# Fitting a nanobody to a surface of mixed chemistry

How does a binder grip a surface where greasy side chains sit among charged ones? On this DUF2892 domain-containing protein, a largely helical site mixes isoleucine and phenylalanine with glutamates and lysines. Covering nonpolar groups usually pays, but stripping water from polar ones is costly unless they find new partners.

Target sequence: MHITEKITNDRVRSFTSSEINEAIDQQMEENVEFYSIQNPVTIKRRIEELDAEWDIERILELNASTLALTGILLSAIGSKKWLLLSGLVTAFMAQHAIQGWCPPLELLRKLKVRTRKEIDMEKHFLLKALEARPDLK

Starting nanobody: QVQLQESGGGLVQAGGSLRLSCAASGSISIFTYIGWYRQAPGKEREFVAAISNKGRTFYRDSVKGRFTISRDNAKNTVYLQMNSLKPEDTAVYYCAALILTDEGAGFYWGQGTQVTVSS

Predicted structure:
Amino acid sequence: MHITEKITNDRVRSFTSSEINEAIDQQMEENVEFYSIQNPVTIKRRIEELDAEWDIERILELNASTLALTGILLSAIGSKKWLLLSGLVTAFMAQHAIQGWCPPLELLRKLKVRTRKEIDMEKHFLLKALEARPDLK
Amino acid sequence: QVQLQESGGGLVQAGGSLRLSCAASGSISIFTYIGWYRQAPGKEREFVAAISNKGRTFYRDSVKGRFTISRDNAKNTVYLQMNSLKPEDTAVYYCAALILTDEGAGFYWGQGTQVTVSS
Repeated sequence: MHITEKITNDRVRSFTSSEINEAIDQQMEENVEFYSIQNPVTIKRRIEELDAEWDIERILELNASTLALTGILLSAIGSKKWLLLSGLVTAFMAQHAIQGWCPPLELLRKLKVRTRKEIDMEKHFLLKALEARPDLK
Repeated sequence: QVQLQESGGGLVQAGGSLRLSCAASGSISIFTYIGWYRQAPGKEREFVAAISNKGRTFYRDSVKGRFTISRDNAKNTVYLQMNSLKPEDTAVYYCAALILTDEGAGFYWGQGTQVTVSS
């Protein structure tokens, strides 16, 4: 498979090491090679899995919201010091919104959590394969 | 632009072997996969085997264990080694290739080579 252009305009990728980005891209290429030969039901099921896959932004949003609420609740029933947790998490989310990076992002990228653009690249090639295969008509 | 030329077909007795070759007009490293389909008289064209750019192989269940697909990048050629042939394997065998790029996709066929297995 040939991919002539890399994913562009993805701030998360710009802060991710090239080794991790290359590993994610290689896995996407392997997935496309594997699924592009499959029958249309299998390809379409993979596309549904890709649509359901949690991207890194969704995971960050859930974690930040959960921790912020936890800090507020614990401050209400215990020490006001728990508001520092809510403040720190909110500051990390603001940093991410402005810069495209925050400290928890590093861990998530090491776990190979993909951005929506990366997930959609795999989907894009699978849709092209469905369109190009005359043996499926 | 891509041209695929099959060779190696013919008549063989049941239980025999044939090796099909598919020569590409350019580098086979550009293909997402390249492989073989076959069409028996009065039947739809069906998938037989394919090999990906990274060397992963895929086979139709009915030929698994009897057929082996391989590639030679230096010669830009893909081979289908067909062993333990059965009369049911009689068909025209077509080389086929898929190219996926961010510019588009293309699927290419060869002209076909006849394989006939007699009892």

All structures and outcomes here are computed, so the rankings reflect predictions rather than measured binding. Residues are numbered sequentially along each chain, without an antibody numbering scheme. Every change is in the nanobody, and each variant is built on and compared with the best design so far.

## CDR1 and the glutamate-rich helix

What happens with asparagine in place of Tyr33, a CDR1 residue that rests against target Ile37?

Result: Predicted affinity rises, and the change is carried forward. Asn33 still touches Ile37 and adds hydrogen bonds to target Ser36 and the backbone of target Glu33. Its short amide probably suits these polar groups better than a bulky ring does.

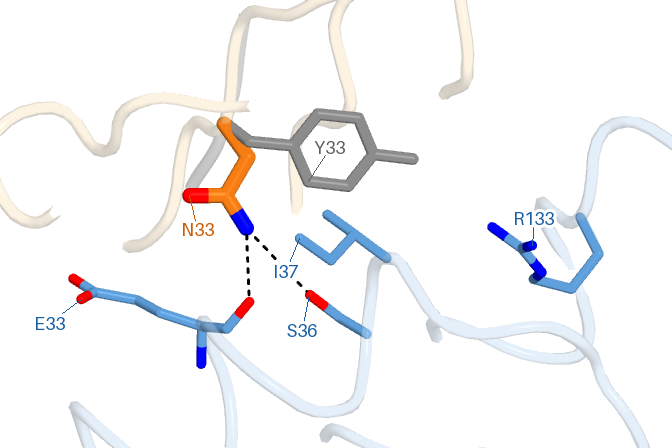
Asparagine (orange) in place of Tyr33 (gray), with target Glu33, Ser36, Ile37 and Arg133 in blue. Dashes in these pictures mark polar contacts in a single prediction; a bond that most other predictions lack is treated as absent in the text.

## CDR2 and CDR3 across the site

Binder Asn53 has no stable partner on the target, while binder Asp102 forms a salt bridge with target Lys6. How does the design fare with histidine in place of Asn53 and leucine in place of Asp102?

Result: The variant is far inferior by the score, and no reliable binding arrangement emerges. Losing the charge that pairs with Lys6 may contribute, but either change could be responsible.

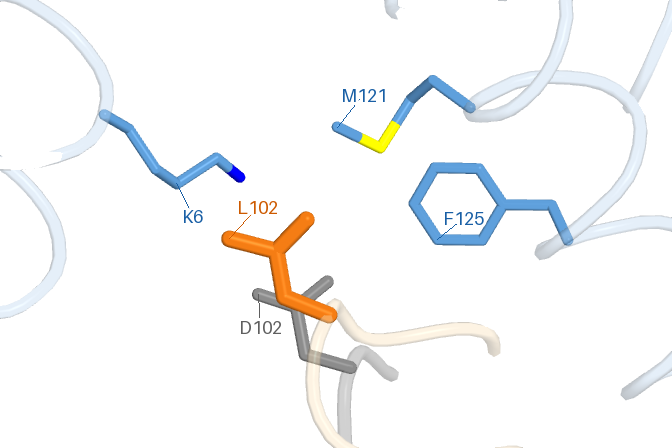
Leucine in place of Asp102, with target Lys6, Met121 and Phe125.

What about arginine in place of Asn53 alone, where there is no lasting contact to give up?

Result: Predicted affinity falls sharply, and the nanobody cannot be placed with confidence. The old residue's contacts do not explain this.

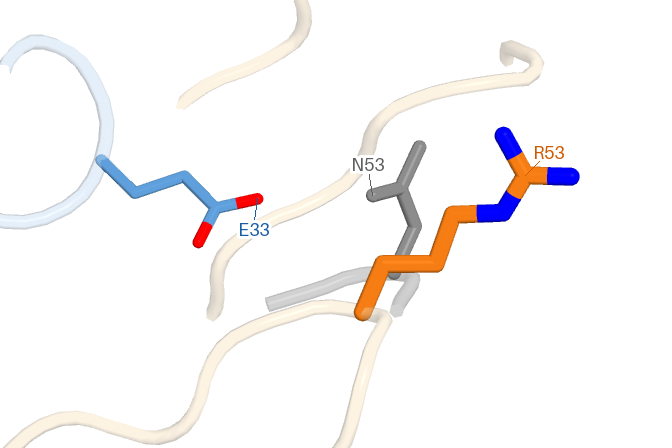
Arginine in place of Asn53, with target Glu33.

In CDR3, Leu100 lies against target Lys128 and Ala129, and Ala105 meets the same lysine. What follows from arginine in place of Leu100 and tyrosine in place of Ala105?

Result: The calculation strongly disfavors the pair and leaves the complex uncertain. Added bulk or a positive charge beside the lysine could be at fault.

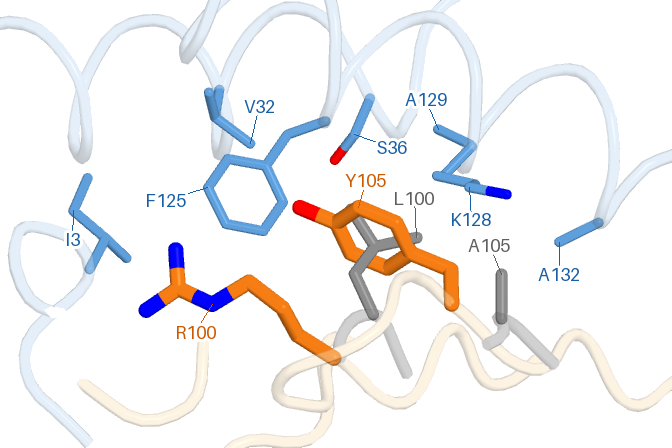
Arginine in place of Leu100 and tyrosine in place of Ala105, with target residues including Phe125, Lys128 and Ala129.

Binder Phe107 sits against target Ala132 and Pro134. How does leucine in place of Phe107 compare?

Result: Predicted affinity is lower. Leu107 only grazes Ala132, the nanobody shifts, and the salt bridge from binder Arg56 to target Glu30 disappears. A broad ring seems to cover this patch better than a branched side chain.

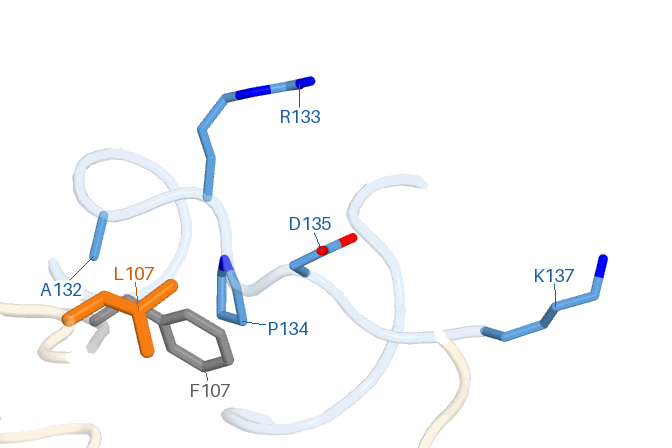
Leucine in place of Phe107, with target residues including Ala132, Arg133 and Pro134.

Binder Ser52 touches target Glu33, while binder Gly106 just brushes target Ala132. What is the effect of tyrosine in place of both Ser52 and Gly106?

Result: This variant is inferior by the score. Tyr52 gains a hydrogen bond to the Glu33 backbone, and Tyr106 remains marginal. Meanwhile, binder Asn33 loses its bond to target Ser36, and binder Arg56 its salt bridge to target Glu30. One or both rings may displace useful neighbours.

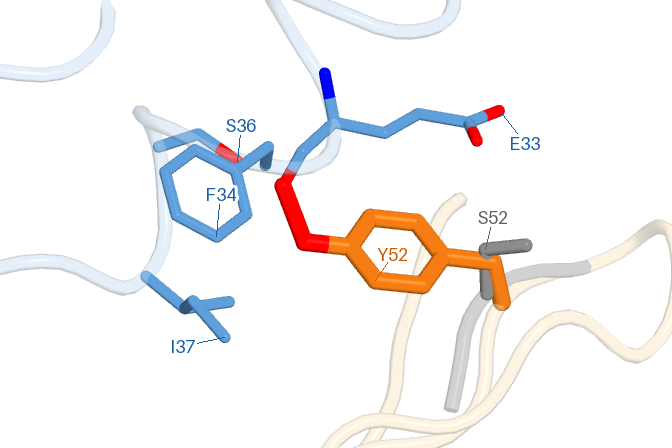
Tyrosine in place of Ser52, with target Glu33, Phe34, Ser36 and Ile37.

What does glycine in place of Asp102, the partner of target Lys6, do on its own?

Result: Predicted affinity falls steeply, with no dependable model of the complex. Glycine removes the side chain and makes the backbone more flexible, and either effect could unsettle CDR3.

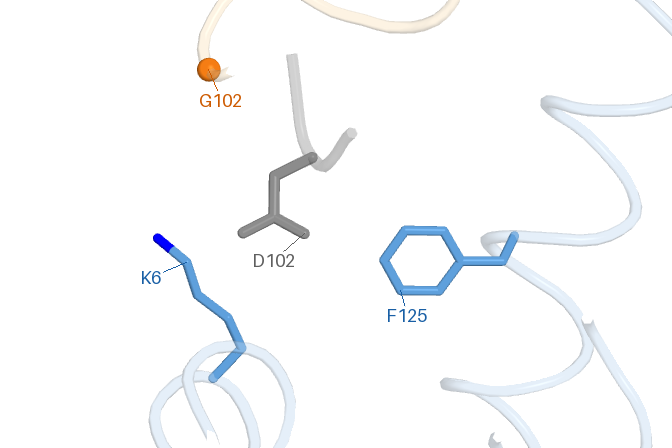
Glycine in place of Asp102, overlaid on the earlier design's pose with target Lys6 and Phe125.

Back beside target Ala132 and Pro134, what comes of glutamate in place of Phe107?

Result: It is heavily disfavored by the calculation, and its contacts cannot be assigned reliably. A carboxylate is probably a poor substitute for a ring against these nonpolar residues.

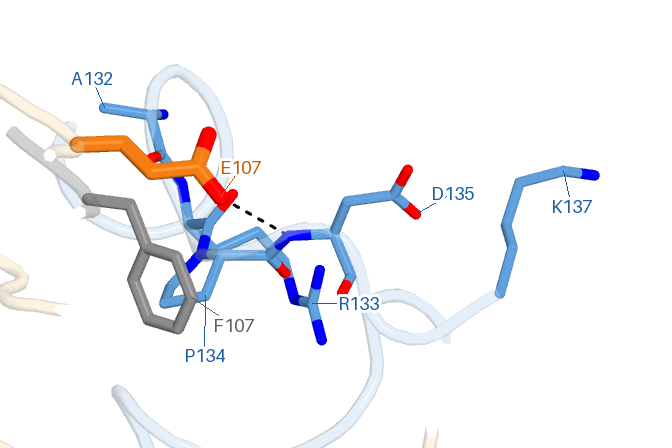
Glutamate in place of Phe107, with target residues including Ala132, Pro134 and Asp135.

## Around target Ile37

Binder Asn33 and Ala50 both touch target Ile37, and Asn33 also bonds to target Ser36 and the Glu33 backbone. What happens with glutamine in place of Asn33 and valine in place of Ala50?

Result: Predicted affinity falls. Both new residues contact Ile37, and Gln33 keeps the Ser36 bond, but the backbone bond is gone. The longer amide may overshoot its partner, although valine could share the blame.

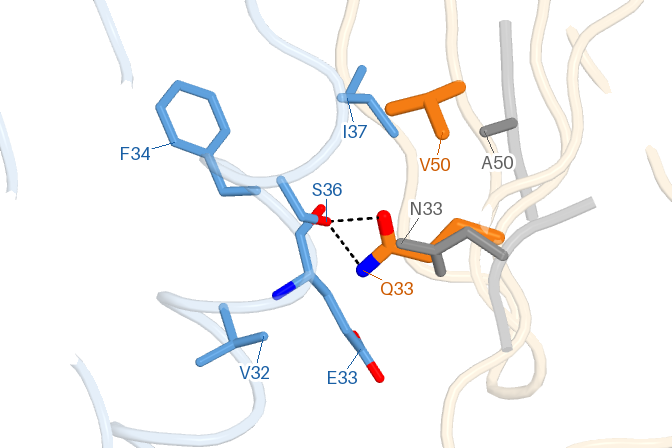
Glutamine in place of Asn33 and valine in place of Ala50, with target residues including Glu33, Ser36 and Ile37.

## Target Phe125, Lys6 and the CDR2 contacts

How does the interface respond to tyrosine in place of Leu100, which leans on target Lys128 and Ala129?

Result: Predicted affinity is much lower, and the nanobody's placement is unresolved. The larger, more rigid side chain may not fit where leucine does.

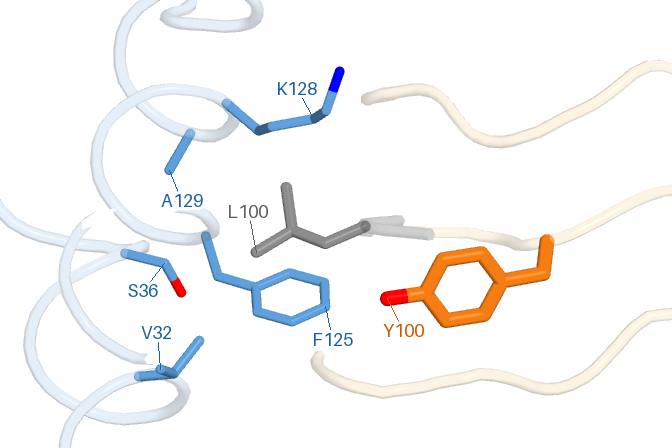
Tyrosine in place of Leu100, overlaid on the earlier design's pose with target residues including Phe125, Lys128 and Ala129.

Binder Arg56 forms a salt bridge with target Glu30 and bonds to its backbone. What if serine in place of Arg56 accompanies alanine in place of Leu100, the neighbour of target Lys128 and Ala129?

Result: By the score, the pair is far inferior, and it yields no trustworthy complex. Both changes shorten side chains that reached the target, so either could remove needed support.

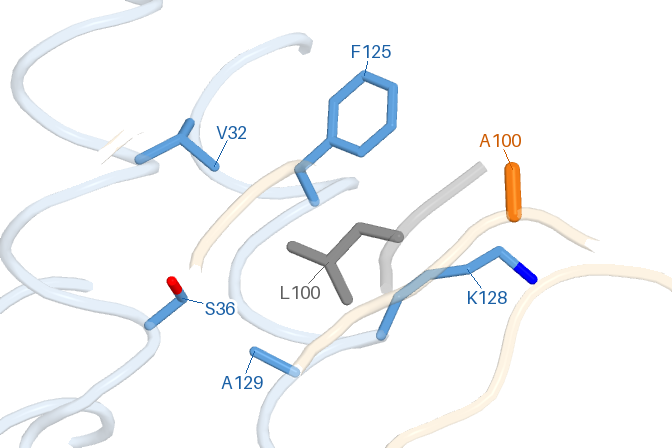
Alanine in place of Leu100, overlaid on the earlier design's pose with target residues including Phe125, Lys128 and Ala129.

Binder Thr101 skims target Phe125 and Lys128, and binder Asp102 pairs with target Lys6. What about leucine in place of Thr101 with glutamate in place of Asp102?

Result: The calculation strongly disfavors this variant, and its binding geometry is uncertain. Keeping the negative charge is not enough here, though the effects of the longer acid and the leucine cannot be separated.

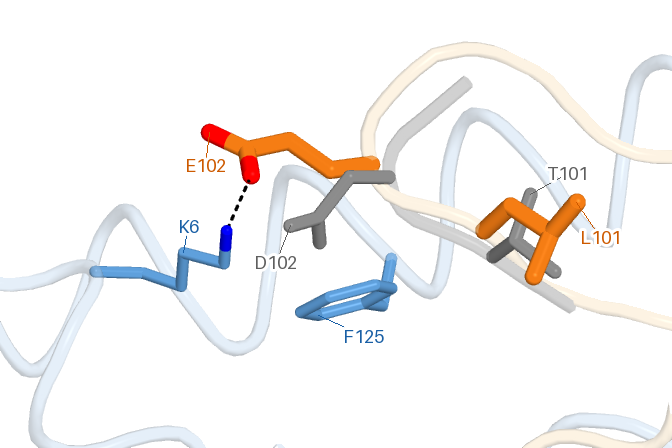
Leucine in place of Thr101 and glutamate in place of Asp102, with target Lys6 and Phe125.

Binder Phe58 covers target Glu33, Phe34 and Ile37. What follows from tyrosine in place of Phe58, together with tyrosine in place of Asp102 beside target Lys6?

Result: Predicted affinity is higher, and both changes join Asn33 in the best design so far. Tyr58 keeps the ring's contacts and adds a hydrogen bond to Glu33. Tyr102 gives up the salt bridge but lies against target Lys6, Met121, His124 and Phe125, with a backbone hydrogen bond to His124. Binder Arg56 also gains salt bridges to target Glu29 and Glu33. Broader packing plausibly makes up for the lost charge, but neither tyrosine can be credited alone.

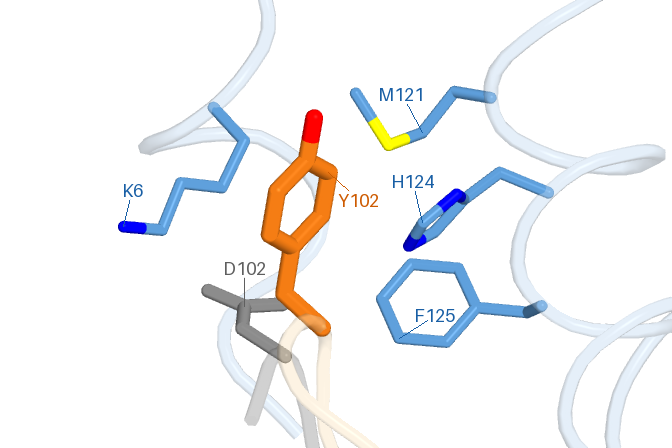
Tyrosine in place of Asp102, with target Lys6, Met121, His124 and Phe125.

Binder Thr32 makes only glancing contact with target Met1 and Glu33, while binder Ala105 meets target Lys128. How do leucine in place of Thr32 and methionine in place of Ala105 fare?

Result: Predicted affinity falls a long way. Leu32 hardly reaches target Ile3 and Glu33, and Met105 settles on target Phe125. The nanobody moves, separating its Asn33 from target Ile37 and its Lys54 and Arg56 from their contacts with target Glu29. The extra bulk may force that move.

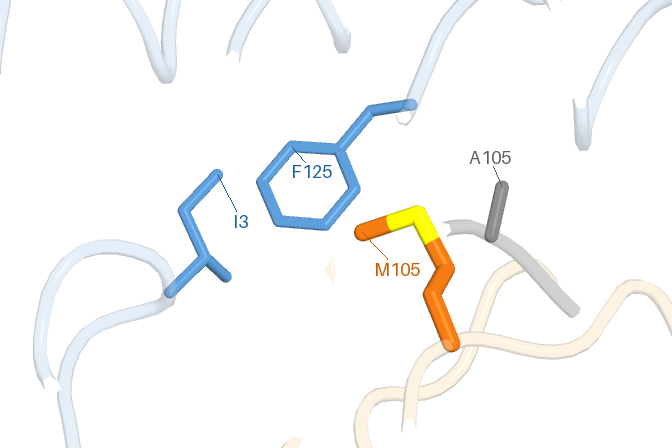
Methionine in place of Ala105, with target Ile3 and Phe125 and the old binder overlaid on the new pose.

## Near target Arg133 and Glu33

Binder Gly106 lightly touches target Ala132, and binder Phe107 now rests on target Ala132 and Arg133. What happens with alanine in place of Gly106 and tyrosine in place of Phe107?

Result: The variant is superior by the score, and both changes are kept. Tyr107 preserves the packing while hydrogen bonding to Arg133 and the backbone of target Ser36. Ala106 makes little contact but might stiffen the loop, so either change could contribute.

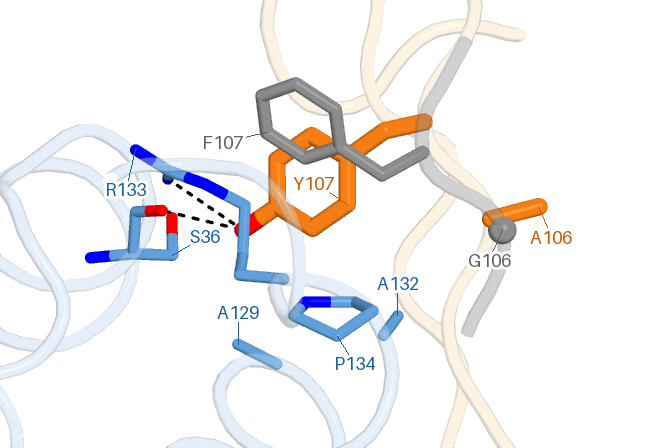
Alanine in place of Gly106 and tyrosine in place of Phe107, with target residues including Ser36, Ala132 and Arg133.

Binder Ser52 still touches target Glu33, and binder Tyr107 bonds to target Ser36 and Arg133. What comes of arginine in place of Ser52 with phenylalanine in place of Tyr107?

Result: Predicted affinity is far lower. Arg52 forms a salt bridge with Glu33, but binder Lys54 and Arg56 lose theirs with target Glu29. Phe107 contacts target Ala132, Arg133 and Pro134 without the hydrogen bonds. The new charge pair apparently fails to offset these losses.

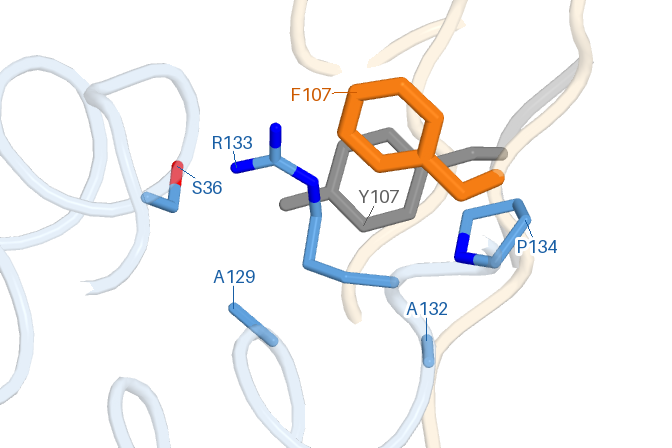
Phenylalanine in place of Tyr107, with target residues including Ser36, Ala132 and Arg133.

What does asparagine in place of Ser52 do by itself, next to target Glu33?

Result: The calculation disfavors it by a wide margin. Asn52 adds a hydrogen bond to Glu33, yet binder Arg56 loses its salt bridges to target Glu29 and Glu33, and binder Lys54 no longer rests on Glu29. Even a modestly larger residue here seems to disturb the surrounding charge network.

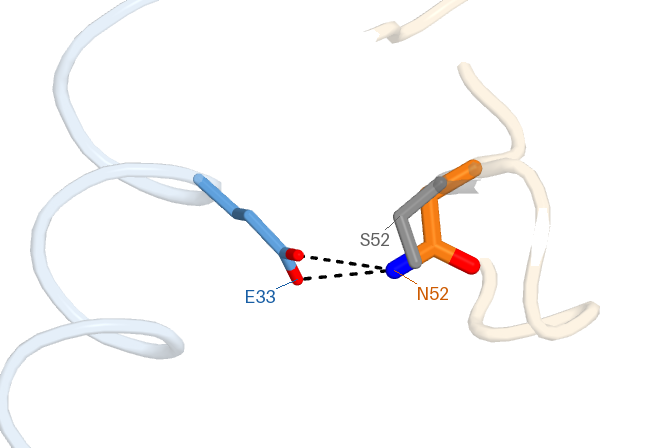
Asparagine in place of Ser52, with target Glu33.

## The whole interface

The best design overall has asparagine in place of Tyr33, alanine in place of Gly106, and tyrosine in place of each of Phe58, Asp102 and Phe107. Its predicted affinity is far higher than that of the starting nanobody, and its interface is modelled with moderate confidence.

Its sequence: QVQLQESGGGLVQAGGSLRLSCAASGSISIFTNIGWYRQAPGKEREFVAAISNKGRTYYRDSVKGRFTISRDNAKNTVYLQMNSLKPEDTAVYYCAALILTYEGAAYYWGQGTQVTVSS

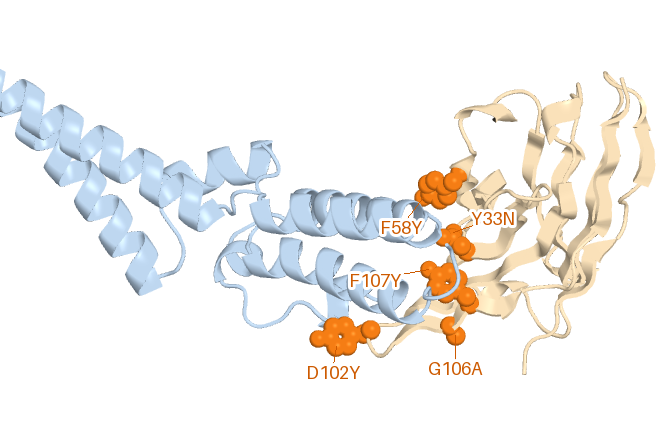
The final complex, with the target pale blue, the binder pale orange and side chains that differ from the start as orange spheres.

Along the target's glutamate-rich helix, the predictions favor a short amide at binder position 33, a small serine at 52 and tyrosine at 58. Binder Lys54 and Arg56 supply positive charge to the patch formed by target Glu29, Glu30 and Glu33. The nanobody framework helps too, with Phe47 against target Ile37 and Tyr37 bonded to that residue's backbone.

In CDR3, the predictions favor a medium-sized nonpolar leucine at 100 and rings that can also hydrogen bond at 102 and 107, while binder Glu103 pairs with target Lys6. The new tyrosines and Ala106 all arrive in paired changes, so their individual worth is uncertain.

The calculation argues against arginine at binder position 53, tyrosine at 100, glycine at 102, leucine or glutamate at 107, and side chains larger than serine at 52. On this target, it tends to favor a new polar contact only when the neighbouring salt bridges and hydrogen bonds along the glutamate-rich helix survive.